# Swaps in a minibinder against an ADF-H domain-containing protein

Target, an ADF-H domain-containing protein from Paramoeba aestuarina: MAETVVCRMEGKAADHFEKVTNAEPGAALIFKCSRKDAKIIVDDYFDSISPGDLAEELAGDNRLVIYRCGWKLPDQSNRAAPANLLVWFNPVESSDISIKRTYYPTMMDLLQKYPMLFKREYQINNVADFSEDWLKKQNYLLHFDSDLK

Starting binder: HHEEVELDPDDEELFQDPEFIAPALEFYLRRLRENPDFPFESGGSLSSIVANQLFRFRKRNPEQFREILESLQ

Computed backbone of the complex, before any changes:
């Protein structure tokens, strides 16, 4: 029963993590959790990718994604601040308990280590649900104002 | 009152493990502190999924849940 594994970022993964969290809107970092090595591995990086194209890249496999976008401010400023989303693509057809015992604790560890870095975290079981419309419904935008930091 | 709809059996197995409940509860409490208005009832977010599973564990194991919660103070 000691099957729970927390994967950690080191080296290349930590470098790409820093890069995406400071990137322009639309940047995406795709991580794969290696249960065997207890490591987060860089699978791919996009300087700019639409939500739909990203979803097509991920069909059929489990991945963690950091997606950089804007979050519309709740006041009357009509401005958007940078936001980093942490998304676990957990397709139904490729999920099992071993994967969940790796990805759940890894996501929770990342969110606890970087509590102010991620605007929100998500688990998506159908990759087609990750879309521009889905982002807009949750007050995310594909841009942000550089002076809002 | 939230309803327990179509839960993944693998999630159910994971969230029956008390060793996983403690870190999950700590995670939930931190998320709640960071955003008190967080809509934990909304689907699709990891925090909502974890919250629902914690509520299910509490309903079924109230004494053990209380002990775990007390251990996190």
């Amino acid at each position: 029963m000691a099957e729970t594994v927390v994967c950690r970022m080191e080296g290349k993964a930590a470098d790409h993590f820093e890069k995406v969290t400071n990137a322009e809107p639309g940047a995406a970092l795709i991580f794969k959790c290696s249960r065997k090595d207890a490591k987060i591995i860089v699978d791919d990086y996009f300087d700019s990718i639409s939500p739909g194209d990203l979803a097509e890249e991920l069909a059929g496999d489990n991945r963690l994604v950091i997606y950089r976008c804007g979050w519309k401010l709740p006041d009357q400023s009509n401005r958007a601040a940078p936001a980093n989303l942490l998304v676990w693509f957990n397709p139904v057809e490729s999920s099992d308990i071993s994967i969940k015992r790796t990805y759940y604790p890894t996501m929770m560890d990342l969110l606890q280590k970087y509590p102010m870095l991620f605007k929100r975290e998500y688990q998506i079981n159908n990759v087609a649900d990750f879309s521009e419309d889905w982002l807009k419904k949750q007050n995310y935008l594909l841009h942000f104002d550089s002076d809002l930091k | 009152h939230h309803e327990e709809v179509e839960l993944d059996p693998d999630d159910e197995e994971l969230f029956q493990d008390p060793e996983f409940i403690a870190p999950a509860l700590e995670f939930y409490l931190r998320r709640l502190r960071e955003n008190p208005d967080f809509p934990f009832e909304s689907g699709g977010s990891l925090s909502s999924i974890v919250a629902n599973q914690l509520f299910r564990f509490r309903k079924r194991n109230p004494e053990q849940f209380r002990e775990i919660l007390e251990s996190l103070q």

All structures and effects on binding below were computed, not measured.

## S to K at position 47

The predicted verdict on this swap was reduced binding. In the binder's third helix, S47 had hydrogen-bonded to target E121. Lysine offered a complementary charge but could not be placed reliably, perhaps because of its length.

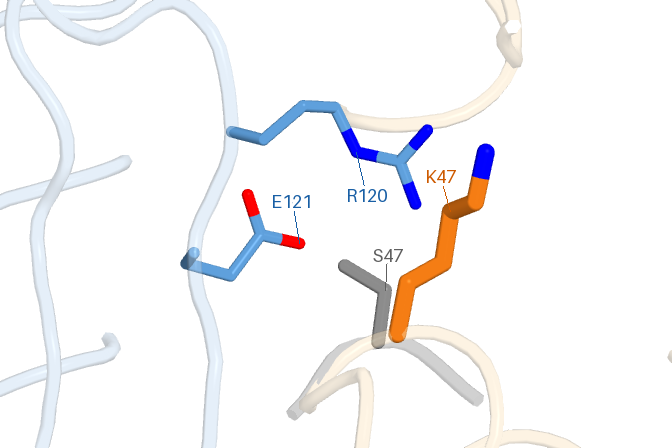
S to K at position 47 near target R120 and E121, with the old side chain gray, the new orange and the target blue. Throughout, dashed lines are the polar contacts of just the one model drawn; the text follows the consensus of the predictions, so the two can differ.

## D to A at position 10

This swap was predicted to improve binding, and the mutant became the running best. In the binder's first helix, D10 had touched target D96 and K100, whereas alanine touched S95 and K100. Removing an acid beside D96 may have eased repulsion.

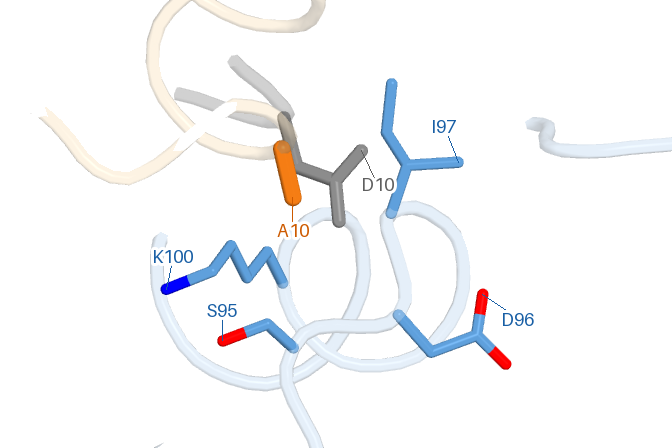
D to A at position 10, with target S95, D96, I97 and K100.

## F to L at position 27, G to N at 44, L to V at 46

This mutant was flagged as far looser in predicted binding than the running best. Binder F27 had covered target M108, L111 and Q112, but leucine reached only L111. Binder position 44 lost its backbone hydrogen bond to target Q123. The binder shifted, and its position 46 left target W88, Y104 and M107 for Y122, I124, D129 and W134. No swap could be blamed individually.

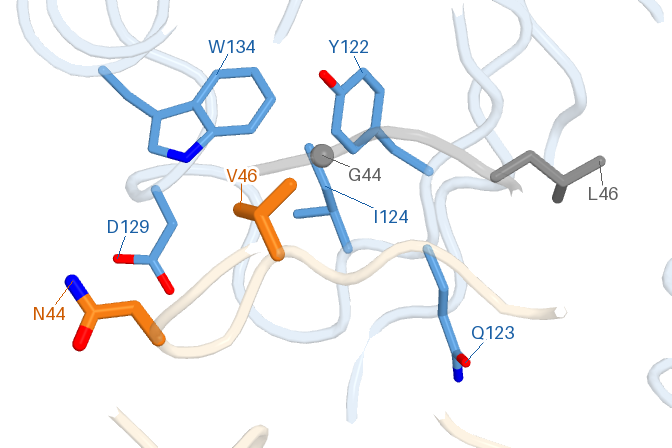
L to V at position 46 and G to N at 44, with the old binder overlaid on the new pose, near target Y122, Q123, I124, D129 and W134.

## D to W at position 11

Following this swap, the modelled complex was far less stable, with no dependable binding geometry. Binder D11 had formed a salt bridge with target K100 and a hydrogen bond with Y104. A bulky, uncharged ring presumably could not replace that polar anchor.

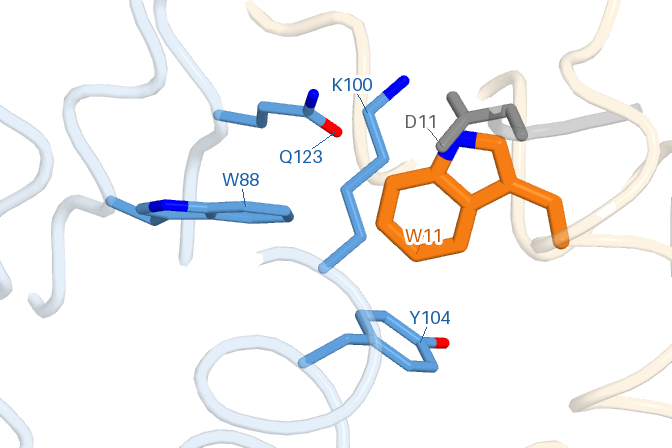
D to W at position 11, with target W88, K100, Y104 and Q123.

## E to D at position 13, L to Q at 14, P to A at 39

This mutant's predicted affinity decreased sharply, and its placement was uncertain. Binder E13 had touched target I97, and binder P39 had touched R120. Binder L14 had nestled among target I97, K100, R101 and Y104, so polar glutamine there was a plausible but unproven culprit.

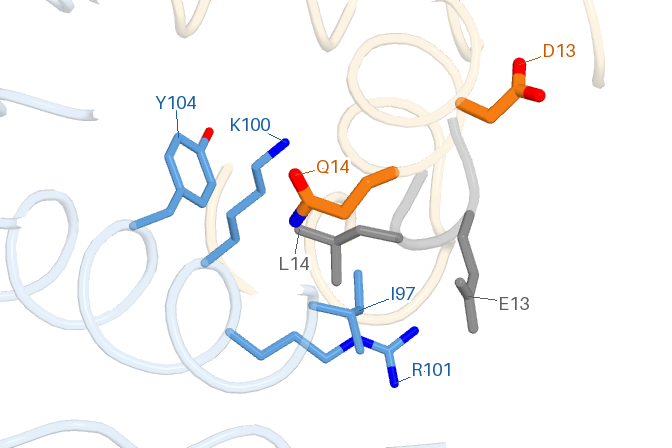
L to Q at position 14 and E to D at 13, with target I97, K100, R101 and Y104.

## L to F at position 46

The verdict was a large gain in predicted binding, making this mutant the running best. Binder F46 kept leucine's contacts with target W88, Y104 and M107 and the backbone hydrogen bond to E121, while extending to M108, L111 and Y122. The larger ring apparently filled this hydrophobic pocket more completely.

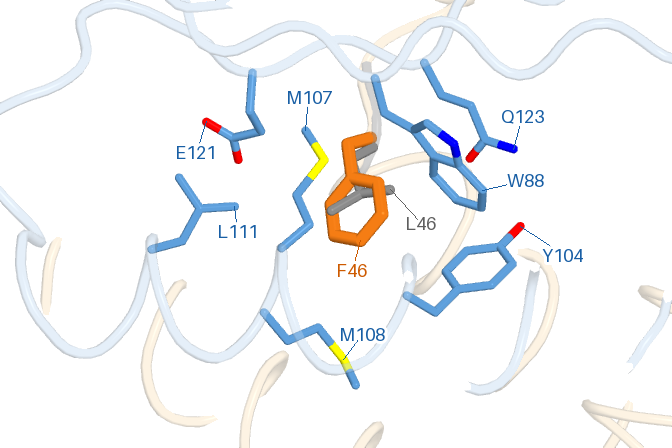
L to F at position 46, with target W88, Y104, M107, M108, L111, E121 and Q123.

## P to Q at position 23

This swap was expected to make little difference to binding and was not kept. In the binder's second helix, P23 had lacked a consistent partner. Glutamine reached target M108, but a polar group on methionine likely offered little.

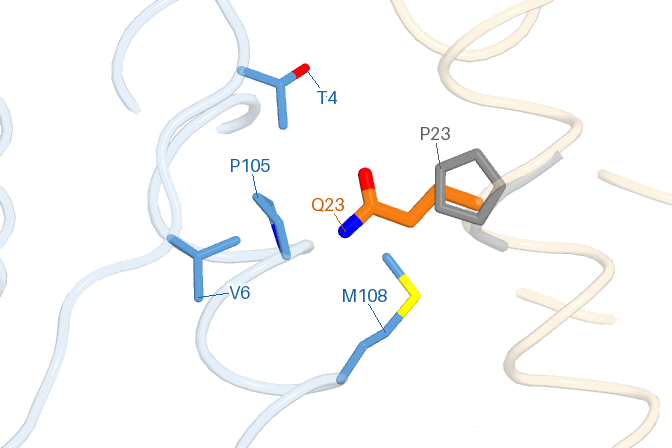
P to Q at position 23, with target T4, V6, P105 and M108.

## D to S at position 8

This mutant was flagged as indistinguishable from the running best in predicted binding and was set aside. Serine in this binder loop traded a salt bridge with target K100 for contact with V92 and a hydrogen bond to the S94 backbone. Binder D11 also gained a hydrogen bond to target N90. Gains and losses seemed to cancel.

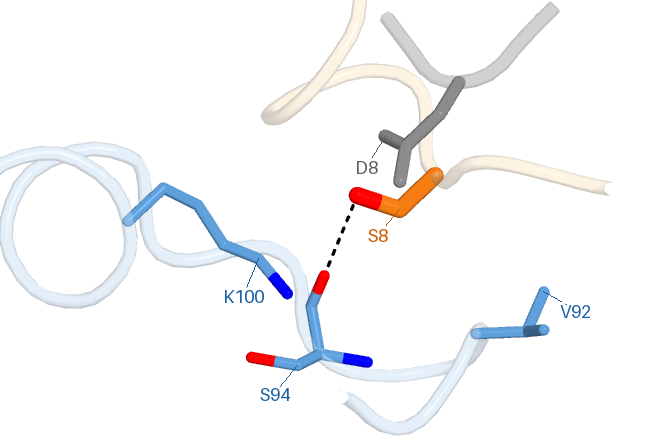
D to S at position 8, with target V92, S94 and K100.

## E to R at position 41

Following this swap, the modelled complex was about equally stable, so the binder kept E41. Neither side chain at this loop position engaged the target consistently, which may explain why charge reversal was tolerated.

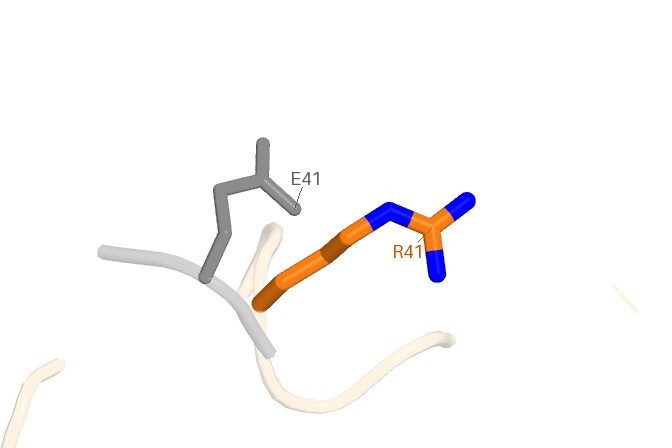
E to R at position 41, with no target residue near enough to draw.

## F to Y at position 15

This mutant's predicted affinity decreased. Both rings lay against target Y104, but with tyrosine present, binder D11 no longer packed against that residue. The added hydroxyl may have disturbed the local fit.

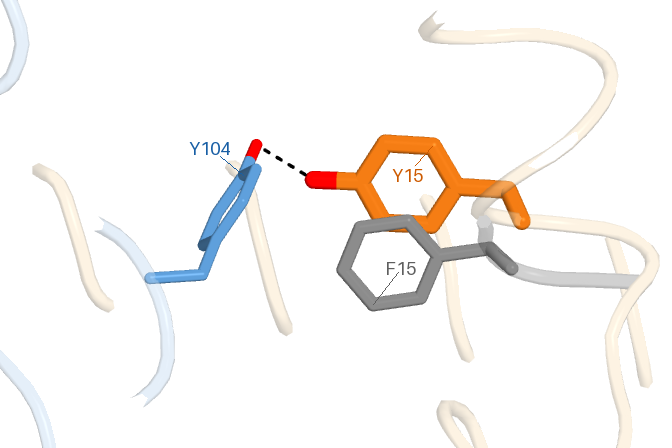
F to Y at position 15, with target Y104.

## F to Y at position 38

The predicted verdict was essentially unchanged binding, and the swap was dropped. Binder F38, in a loop, had only grazed target E121. Tyrosine hydrogen-bonded to it and touched R120, perhaps merely replacing bonds to water.

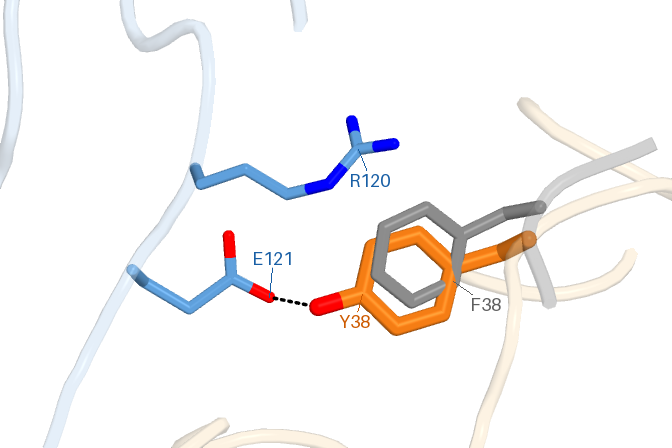
F to Y at position 38, with target R120 and E121.

## R to L at position 30

This swap was predicted to leave binding about the same and was not carried forward. Binder R30 had rested on target Q112, which leucine only brushed, suggesting that the contact contributed little.

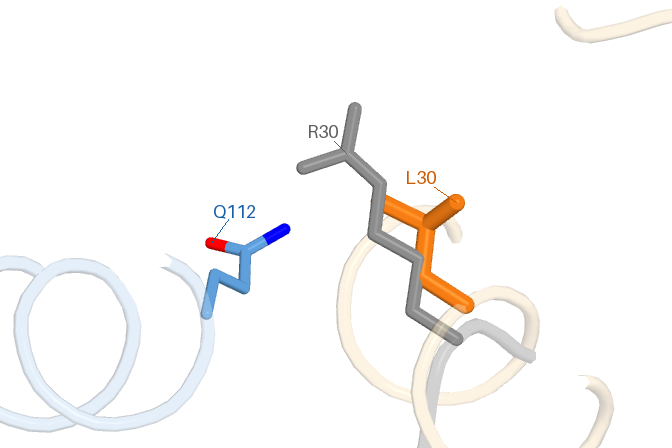
R to L at position 30, with target Q112.

## A to D at position 10, F to L at 27, F to V at 46

This mutant was flagged as much looser in computed binding than the running best. Binder position 10 lost target I97, and position 27 lost M108 and Q112. The binder shifted, moving V46 onto target Y122, I124 and W134 and separating binder D11 from target Y104. Both mutants pairing L27 with V46 had slid this way, suggesting too little hydrophobic bulk, though neither swap was tested alone.

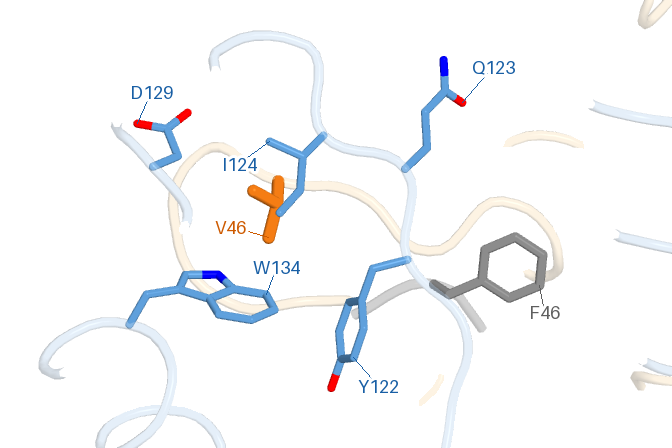
F to V at position 46, with the old binder overlaid on the new pose, near target Y122, Q123, I124, D129 and W134.

## D to S at position 8, G to N at 44, S to D at 47

Following these swaps, the modelled complex was more stable, and all three entered the running best. Binder S8 again met target V92 and S94. Binder N44 kept the backbone hydrogen bond to target Q123, touched I124 and hydrogen-bonded to W134, contacts absent from the earlier, shifted N44 mutant. Binder D47 gave up serine's hydrogen bond and sat near the like charge of target E121. Since S8 alone had been neutral, N44 was a plausible contributor, but its effect was not isolated.

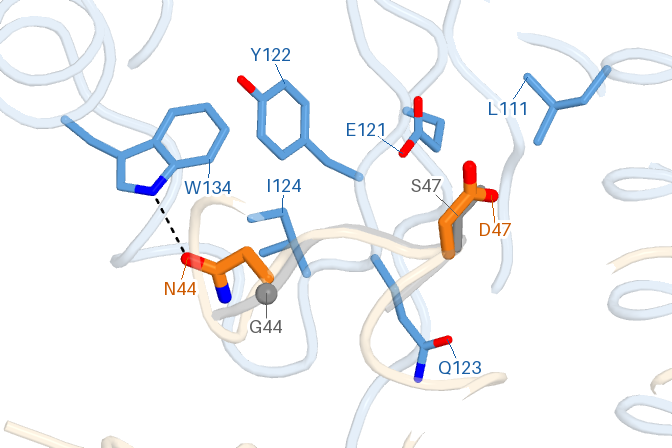
G to N at position 44 and S to D at 47, with target L111, E121, Y122, Q123, I124 and W134.

## F to Y at position 20

This mutant's predicted affinity decreased steeply. In the binder's second helix, tyrosine still touched target Y104 and M108, but the binder moved and its E6 and S8 lost hold of the target's V92–S94 loop. The hydroxyl may have been hard to accommodate on this nonpolar patch.

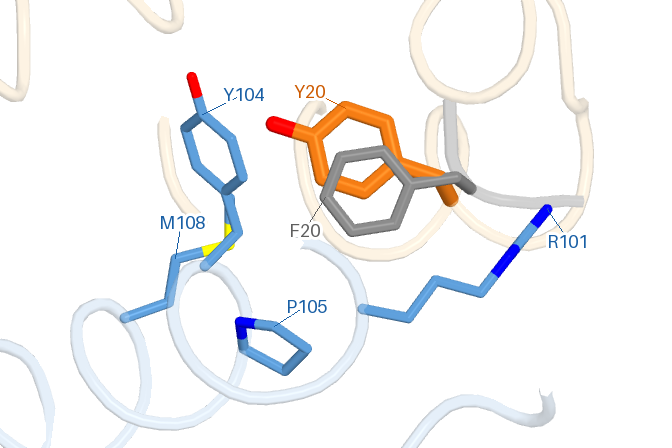
F to Y at position 20, with target R101, Y104, P105 and M108.

## D to Y at position 17, E to Y at 26, E to D at 41

The computed verdict was greatly reduced binding, without a reliable docking position. In the running best, binder D17 and E41 had formed salt bridges with target R101 and R120, respectively, while binder E26 had no regular partner. Losing the charge at 17 may have mattered, but the swaps could not be separated.

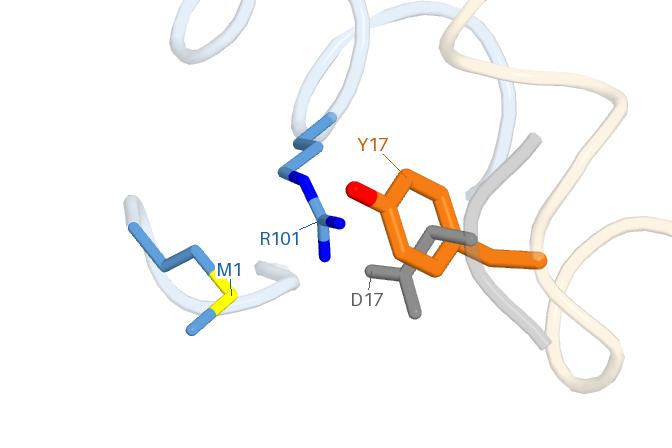
D to Y at position 17, with target M1 and R101.

## The resulting binder

The overall best carried binder S8, A10, N44, F46 and D47. It was confidently modelled and predicted to bind far better than the starting design.

Final sequence: HHEEVELSPADEELFQDPEFIAPALEFYLRRLRENPDFPFESGNSFDSIVANQLFRFRKRNPEQFREILESLQ

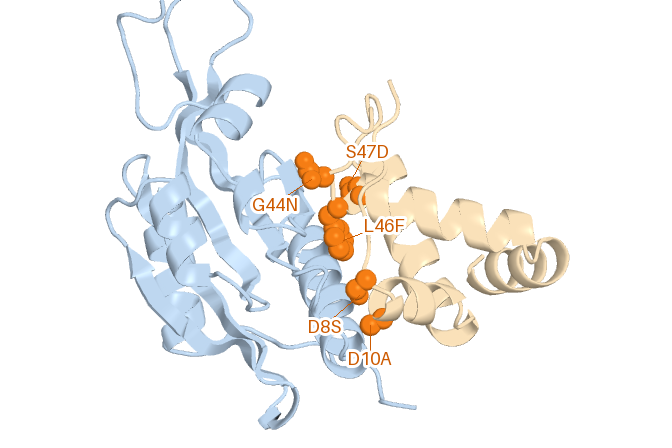
The final complex, with the target pale blue, the binder pale orange and the changed side chains as orange spheres.

## What this target wants

The predictions favored a well-filled hydrophobic core, with phenylalanine at binder position 46 among target W88, Y104, M107, M108 and L111. Binder L14, F15, F20 and F27 lined the target helix from I97 to Q112. Tyrosine at 15 or 20 was disfavored, as were mutants combining smaller residues at 27 and 46.

Around that core, the predictions favored aspartate at binder position 11, facing target K100 and Y104, and alanine over aspartate at 10. The best design also kept binder D17 against target R101 and backbone hydrogen bonds from binder 44 and 46 to target Q123 and E121. Asparagine at 44 and aspartate at 47 were supported only in combination. Tryptophan at 11 and lysine at 47 were swaps to avoid, while the single swaps tried at 8, 23, 30, 38 and 41 made little predicted difference.